The target is an enoyl-CoA hydratase-related protein from Kitasatospora herbaricolor.

Target sequence: MVIKLETVLVEIEGPVATISLDRPEKKNAMNPQMHADMNAALDEIEAAGGVKVVVVTGNGDSFSAGMDLEECFLRPYEDPMLFYRTNLVALRWFQRLKAFPAVTVAKVNGFAFGGGVLVTGICDLAVA

Starting antibody Fv, numbered sequentially along each chain: VH: QVQLVESGGGSVQPGRSLRLSCEASGFTFSDHSVHWVRQPPGKGLEWVSSIINEGGITAYADSVKGRFTISRDNARNSLYLQMNSLRLEDTAFYYCAKPKDPGYYNIVTLDYWGQGTLVTVSS VL: QSVLTQPPSASGTPGQRVTISCSGSSSDILFEYIYWYQQLPGTAPKLLIYRNDERASGVPDRFSGSRSGTSASLAISGLRSEDEADYYCAAREPPRVLDLVFGTGTKVTVL

The two are predicted to dock like this:
Amino acid sequence: MVIKLETVLVEIEGPVATISLDRPEKKNAMNPQMHADMNAALDEIEAAGGVKVVVVTGNGDSFSAGMDLEECFLRPYEDPMLFYRTNLVALRWFQRLKAFPAVTVAKVNGFAFGGGVLVTGICDLAVA
Amino acid sequence: QVQLVESGGGSVQPGRSLRLSCEASGFTFSDHSVHWVRQPPGKGLEWVSSIINEGGITAYADSVKGRFTISRDNARNSLYLQMNSLRLEDTAFYYCAKPKDPGYYNIVTLDYWGQGTLVTVSS
Amino acid sequence: QSVLTQPPSASGTPGQRVTISCSGSSSDILFEYIYWYQQLPGTAPKLLIYRNDERASGVPDRFSGSRSGTSASLAISGLRSEDEADYYCAAREPPRVLDLVFGTGTKVTVL
Repeated sequence: MVIKLETVLVEIEGPVATISLDRPEKKNAMNPQMHADMNAALDEIEAAGGVKVVVVTGNGDSFSAGMDLEECFLRPYEDPMLFYRTNLVALRWFQRLKAFPAVTVAKVNGFAFGGGVLVTGICDLAVA
Repeated sequence: QVQLVESGGGSVQPGRSLRLSCEASGFTFSDHSVHWVRQPPGKGLEWVSSIINEGGITAYADSVKGRFTISRDNARNSLYLQMNSLRLEDTAFYYCAKPKDPGYYNIVTLDYWGQGTLVTVSS
Repeated sequence: QSVLTQPPSASGTPGQRVTISCSGSSSDILFEYIYWYQQLPGTAPKLLIYRNDERASGVPDRFSGSRSGTSASLAISGLRSEDEADYYCAAREPPRVLDLVFGTGTKVTVL
């Protein structure tokens, strides 16, 4: 089963689900839409049932460059509560991934920075 | 040359049923998600239902859940909406619509629309 | 069950700039991309703007989308009589990936 969201791709093949970060032109920088899509991806994986392994990887040359500076810092500079809420949405899927009832694997396919490195530390395993 | 043509609209009394069809051409139908959107005369757009290109995953607006059933026949390039227990508030133009790109993933971007078919529910 | 709220109407004279707002009722929909549709009288809707600010193919550059905080905007610069239409914002309704919400709609009148 394949689910293509705006910023992530989810592939579920039997007991294995793969989440690919899919903003390769932005080095998979995590914008607010990607935080929403990651929460939706975990919802779909839970709803499918029977998943034993969740792999997180990047599409293109990078794993993730971390938080999108323009959308996460520059755009909300007039509203500090928007910055705070954006981080809460990100924290939600980070915590869900950390506590996910399956083996989690970060497949680090390339460059990782900031929040991208954090994702590799959250997963149970990381490979390069 | 992408075409979506709705049919099956008409006038019915409350509590009755109606089945809408949408015939598709000019693209690989089985590769695309397809959607029903309605618009009461003189009012705004309301999403009704969606079905993914494989036909296994469906979604419905709360206002129609349990009464309407979306389905597709990929061999006939056809989308269907079975509307049961019709109510006055179901009176609307019903459009079928689809994304430009193949895949069942991009349901918010409805690039192609049919011309609509009118359903009137009145006593 | 989120609502995308728009002003019911907006108007301008030819050459003016008209701006239409779109705001969400729930915190989760505030992080979704906003899309904009134009509906000319008697026709099916047409997609104008993707992902907050990307114009669809063939859409004049006098149409622009933007996003600021919890709301989105469609701007029509250099207003023309052919721009008289209804305009709708739209977004995915979280948490389900197939659920779609249209805004309440704005009728633009050219005076």

Every structure and binding outcome here comes from prediction, and none from measurement.

## Light-chain 53 and 92

Light-chain Asp53 has no steady contact, while light-chain Arg92 forms a salt bridge with target Asp37. What would you expect from glutamate in place of Asp53 and leucine in place of Arg92?

Much weaker predicted binding than the starting design, which remains the reference. No reliable pose emerges. Leucine cannot pair with an acid, so the lost bridge is the likelier cause.

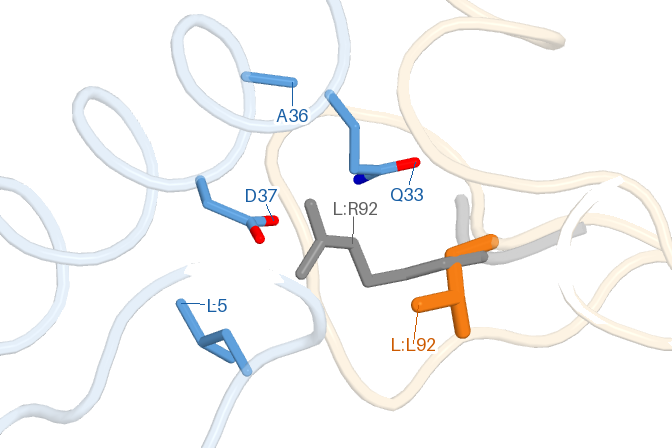
Leucine in place of light-chain Arg92, overlaid on the earlier pose near target Asp37, with the old side chain gray, the new orange and target residues blue. Throughout, dashed lines are the polar contacts of just the one model drawn; the text follows the consensus of the predictions, so the two can differ.

## Light-chain 31 and 35

Light-chain Phe31 rests against target Pro32, Arg85, Thr86 and Val89, and light-chain Tyr35 hydrogen-bonds to target Glu6. Do leucine in place of Phe31 and arginine in place of Tyr35 strengthen binding?

Yes, in the prediction, and this variant becomes the reference. Leu31 keeps those contacts except Arg85. Arg35 forms a salt bridge with Glu6, which also gains a hydrogen bond from heavy-chain Thr109. Charge pairing plausibly helps, though either mutation could be responsible.

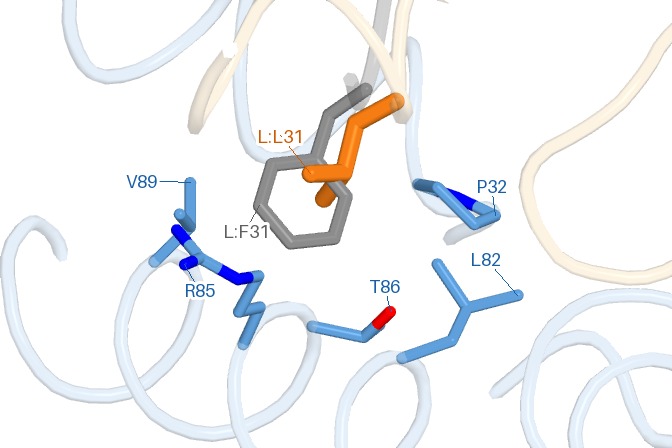
Leucine in place of light-chain Phe31, beside target Pro32, Thr86 and Val89.

## Light-chain 33 and 35

Light-chain Tyr33 packs against target Glu6, Thr7 and Gln33 and hydrogen-bonds to Asn31 and, through backbone, Gln33. Light-chain Arg35 pairs with Glu6. What happens with histidine in place of Tyr33 and lysine in place of Arg35?

Predicted binding deteriorates sharply, leaving no dependable pose. Lysine keeps the charge, so the loss may reflect histidine's shorter reach or lysine's different bonding geometry.

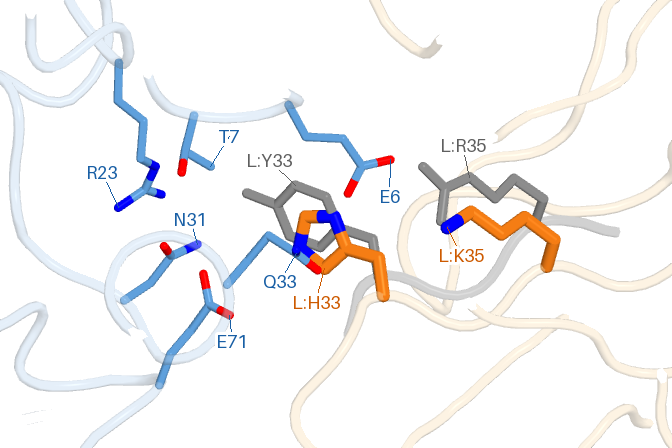
Histidine and lysine in place of light-chain Tyr33 and Arg35, near target Glu6, Asn31 and Gln33.

## Heavy-chain 109 and light-chain 33

Heavy-chain Thr109 hydrogen-bonds to target Glu6, which light-chain Tyr33 also touches. How do glutamine in place of Thr109 and histidine in place of Tyr33 look for binding?

Very poor, as modelled. Gln109 finds no lasting partner. His33 hydrogen-bonds to Glu6 and still holds target Gln33, but misses Thr7 and Asn31. With Arg35 intact this time, suspicion falls more heavily on losing the tyrosine.

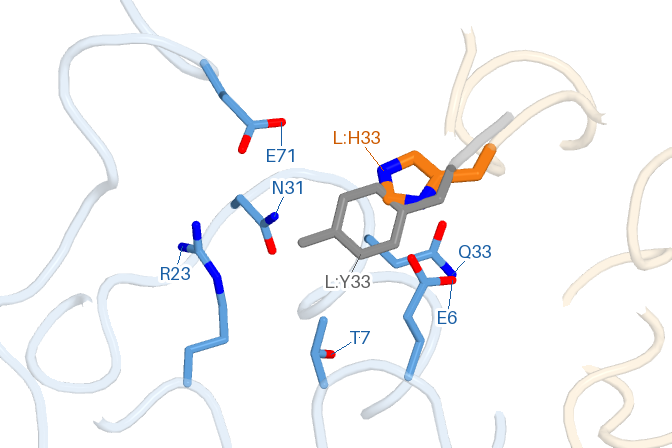
Histidine in place of light-chain Tyr33, among target Glu6, Thr7, Asn31 and Gln33.

## Heavy-chain 104 and light-chain 32

Heavy-chain Tyr104 lies against target Lys4. Light-chain Glu32 hydrogen-bonds to target Gln33 but sits near the like-charged Asp37. How does a variant with lysine in place of Tyr104 and glycine in place of Glu32 stack up against the reference?

Behind it, by prediction. Lys104 only grazes target Val2, and Gly32 hardly reaches Gln33. Heavy-chain Thr109 and light-chain Arg51 also release Glu6. Removing the repulsion apparently does not make up for the lost contacts.

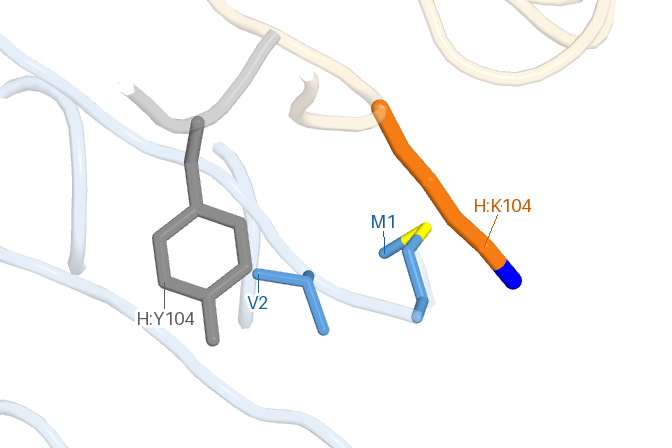
Lysine in place of heavy-chain Tyr104, near target Met1 and Val2, with the old binder overlaid on the new pose.

## Heavy-chain 57 and light-chain 32

Heavy-chain Ile57 packs against target Met1 and Ile3, and light-chain Glu32 bonds to target Gln33. Would aspartate in place of Ile57 and phenylalanine in place of Glu32 bind more weakly or more strongly?

Far more weakly, the prediction says. Phe32 settles against Gln33 and Ala36, but Asp57 trades hydrophobic packing for a position near target Glu44. That meeting of negative charges is a likely contributor.

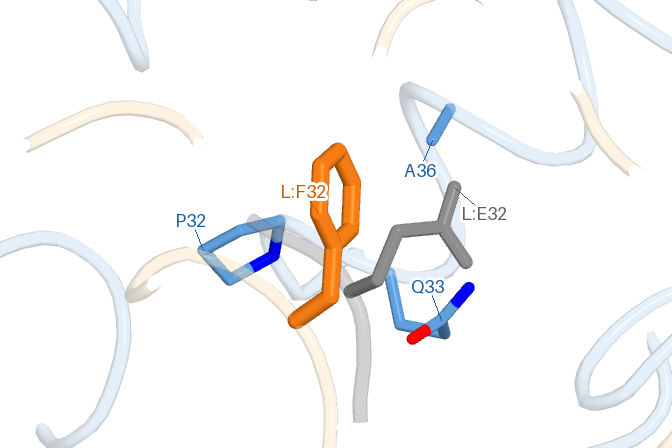
Phenylalanine in place of light-chain Glu32, beside target Gln33 and Ala36.

## Heavy-chain 53 and 57

Heavy-chain Asn53 just brushes target Val2, while heavy-chain Ile57 covers Met1 and Ile3. What would you expect from isoleucine in place of Asn53 and phenylalanine in place of Ile57?

Weaker predicted binding. Ile53 reaches Met1, Phe57 touches Met1, Ile3 and Glu44, and heavy-chain Asn106 gains contacts with target Leu5 and Glu6. These added contacts do not explain the decline.

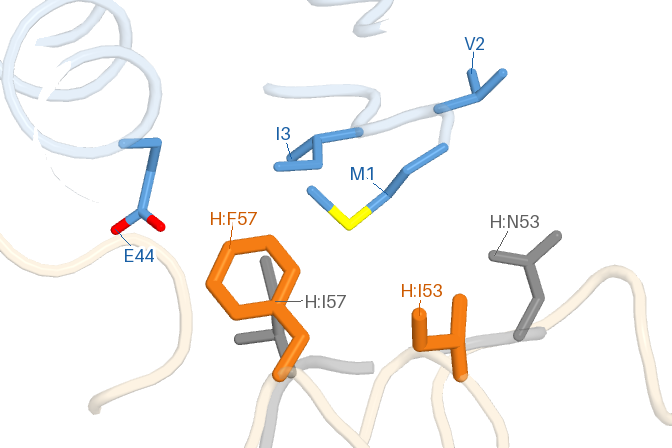
Isoleucine and phenylalanine in place of heavy-chain Asn53 and Ile57, near target Met1, Ile3 and Glu44.

## Light-chain 33 and 35 again

Light-chain Tyr33 spans target Glu6, Thr7, Asn31 and Gln33, and light-chain Arg35 pairs with Glu6. Do valine in place of Tyr33 and aspartate in place of Arg35 strengthen binding?

No, predicted binding gets much weaker, with no credible pose. Valine lacks the ring and hydroxyl, and aspartate would probably repel Glu6.

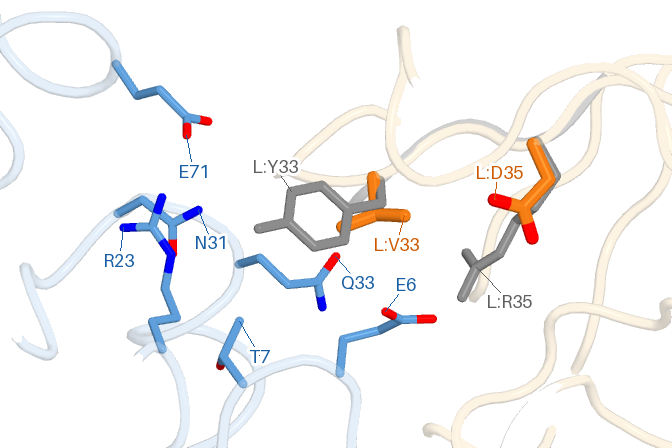
Valine and aspartate in place of light-chain Tyr33 and Arg35, overlaid on the earlier pose near target Glu6 and Gln33.

## Heavy-chain 107 and light-chain 92

Heavy-chain Ile107 leans on target Lys4, and light-chain Arg92 pairs with target Asp37. What happens with leucine in place of each?

Computed binding falls steeply, and the pose becomes uncertain. The mutation at 107 is chemically mild, so losing the salt bridge again seems the better explanation.

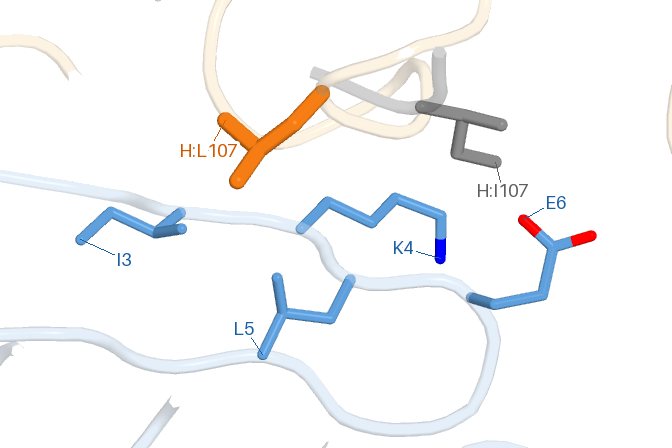
Leucine in place of heavy-chain Ile107, near target Lys4 and Leu5.

## Heavy-chain 105 and light-chain 35

Heavy-chain Tyr105 scarcely meets target Lys4, while light-chain Arg35 bridges to target Glu6. How do arginine in place of Tyr105 and tyrosine in place of Arg35 look?

Poor: modelled binding deteriorates. Arg105 packs against target Ile3, and Tyr35 offers Glu6 a neutral hydrogen bond. This partial reversal fits the idea that Glu6 prefers a charged partner here.

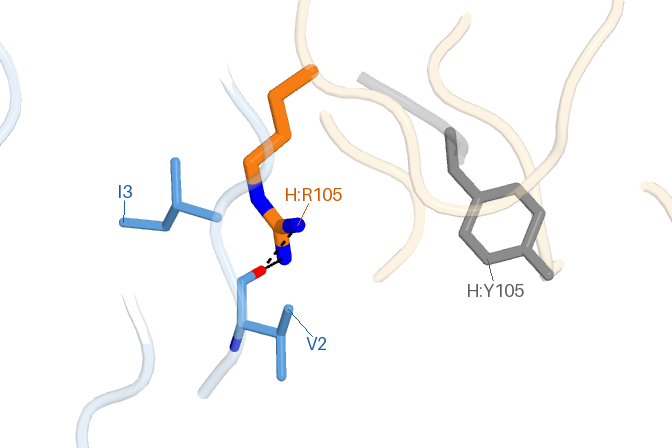
Arginine in place of heavy-chain Tyr105, near target Val2 and Ile3, with the old binder overlaid on the new pose.

## Heavy-chain 106 and light-chain 92

Heavy-chain Asn106 hydrogen-bonds to the backbone of target Val2, and light-chain Arg92 pairs with target Asp37. How does a variant with aspartate in place of Asn106 and phenylalanine in place of Arg92 compare with the reference?

Far behind in predicted binding, without a trustworthy pose. Phenylalanine supplies bulk but no charge for Asp37, and aspartate loses asparagine's side-chain hydrogen-bond donor. Both could matter.

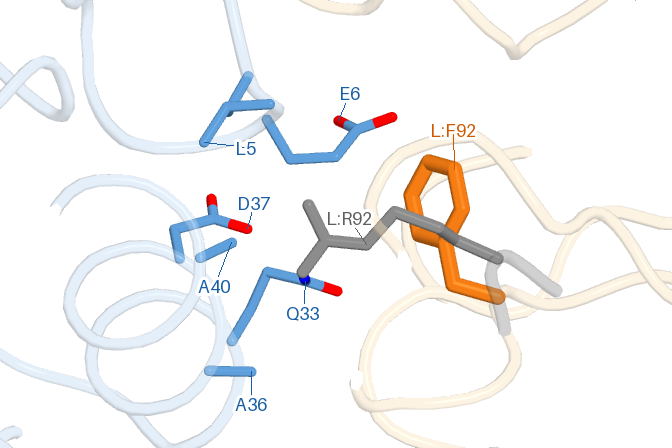
Phenylalanine in place of light-chain Arg92, overlaid on the earlier pose near target Glu6 and Asp37.

## Heavy-chain 104 and 106

Heavy-chain Tyr104 touches target Lys4, and heavy-chain Asn106 bonds to the target's Val2 backbone. Would lysine in place of Tyr104 and arginine in place of Asn106 bind more weakly or more strongly?

Probably neither; the predictions are roughly equal, and the reference stands. Lys104 makes no stable contact. Arg106 lies along target Lys4, Leu5 and Glu6, bonds to the Leu5 backbone and forms a salt bridge with Asp22. Repulsion from Lys4 and the lost tyrosine packing may offset those gains.

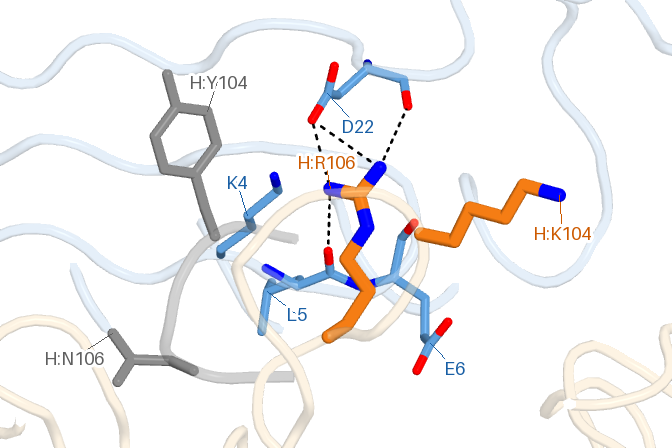
Lysine and arginine in place of heavy-chain Tyr104 and Asn106, near target Lys4 and Asp22, with the old binder overlaid on the new pose.

## Light-chain 31 and 52

Light-chain Leu31 sits against target Pro32, Thr86 and Val89, and light-chain Asn52 skims target Arg75. What would you expect from phenylalanine in place of Leu31 and lysine in place of Asn52?

Weaker binding is predicted. Phe31 adds contacts with target Leu82 and Arg85, while Lys52 pairs with target Glu71 but approaches the positive Arg23. That repulsion may hurt, or leucine may simply fit better.

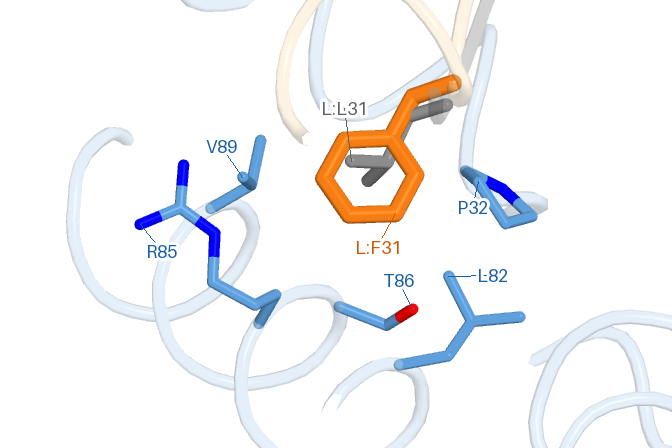
Phenylalanine in place of light-chain Leu31, among target Pro32, Leu82, Arg85, Thr86 and Val89.

## Heavy-chain 104 and light-chain 32 again

Heavy-chain Tyr104 rests on target Lys4, and light-chain Glu32 bonds to target Gln33 near the acidic Asp37. Do threonine in place of Tyr104 and methionine in place of Glu32 strengthen binding?

Yes, as computed, making this the new reference. Thr104 hydrogen-bonds to the target's Val2 backbone, Met32 packs against Ala36, and heavy-chain Asp101 gains a salt bridge with Lys4. Heavy-chain Thr109 and light-chain Arg51 let go of Glu6. Methionine may help by removing repulsion while offering packing that glycine cannot, but its share is not isolated.

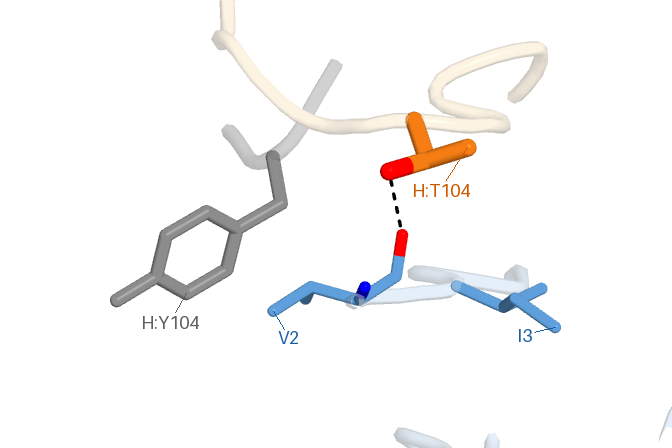
Threonine in place of heavy-chain Tyr104, beside target Val2 and Ile3.

## Heavy-chain 101 and light-chain 33

Heavy-chain Asp101 now pairs with target Lys4, and light-chain Tyr33 still spans target Glu6, Thr7, Asn31 and Gln33. What happens with proline in place of Asp101 and isoleucine in place of Tyr33?

Predicted binding deteriorates greatly, and no convincing pose remains. Proline removes a charge and constrains its loop, while isoleucine probably cannot reproduce tyrosine's mix of packing and hydrogen bonding.

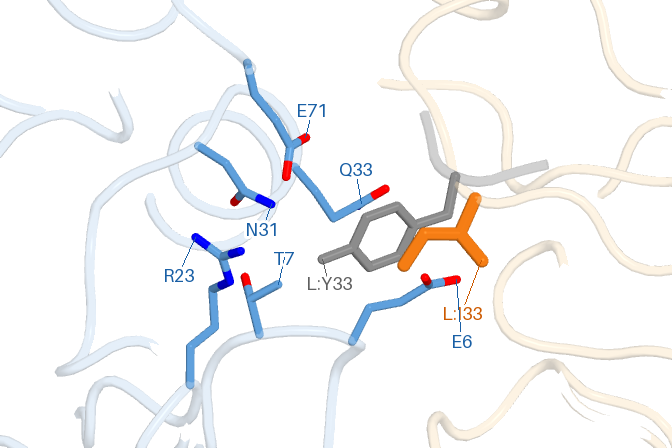
Isoleucine in place of light-chain Tyr33, near target Glu6, Thr7, Asn31 and Gln33.

## Heavy-chain 52 and light-chain 30

Heavy-chain Ile52 has no consistent contact, and light-chain Leu30 makes a backbone hydrogen bond to target Arg75. How do leucine in place of Ile52 and proline in place of Leu30 look?

Promising: predicted binding improves, and both are kept. Pro30 retains the Arg75 bond and may stiffen its loop. Leu52 and heavy-chain Ile57 pack against target Met1, and heavy-chain Asn106 against target Leu5 and Glu6. These gains seem to outweigh losses that include the heavy-chain Asp101 salt bridge.

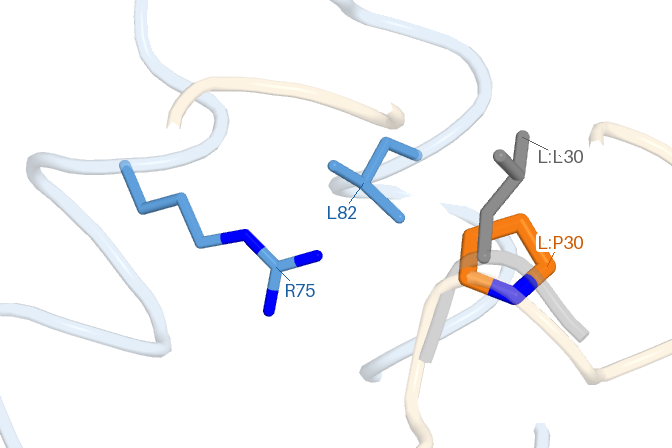
Proline in place of light-chain Leu30, near target Arg75 and Leu82.

## What does this target want from a binder?

The last variant is the best overall, predicted to bind far better than the start. It carries heavy-chain Leu52 and Thr104 and light-chain Pro30, Leu31, Met32 and Arg35.

Final sequence: VH: QVQLVESGGGSVQPGRSLRLSCEASGFTFSDHSVHWVRQPPGKGLEWVSSILNEGGITAYADSVKGRFTISRDNARNSLYLQMNSLRLEDTAFYYCAKPKDPGTYNIVTLDYWGQGTLVTVSS VL: QSVLTQPPSASGTPGQRVTISCSGSSSDIPLMYIRWYQQLPGTAPKLLIYRNDERASGVPDRFSGSRSGTSASLAISGLRSEDEADYYCAAREPPRVLDLVFGTGTKVTVL

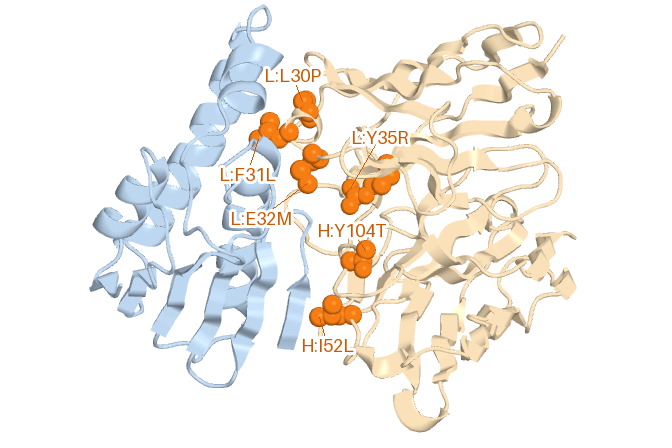
The final complex, with the target pale blue, the binder pale orange and mutated side chains as orange spheres.

Although mutations always came in pairs, the predictions consistently favor light-chain Tyr33 across target Glu6, Thr7, Asn31 and Gln33, and light-chain Arg35 and Arg92 facing target Glu6 and Asp37. Every variant that removes one of these fares worse.

Around that core, they favor moderately sized nonpolar side chains: light-chain Leu31 against target Pro32 and Val89, light-chain Met32 against target Ala36, and heavy-chain Leu52 and Ile57 against target Met1. Heavy-chain Asn106 and Ile107 hold the target from Lys4 to Glu6, while light-chain Asp28 pairs with target Arg85 and Arg92.

They argue against adding acids near target Glu6 or Glu44, and against bulk for its own sake, since extra contacts alone do not ensure better predicted binding.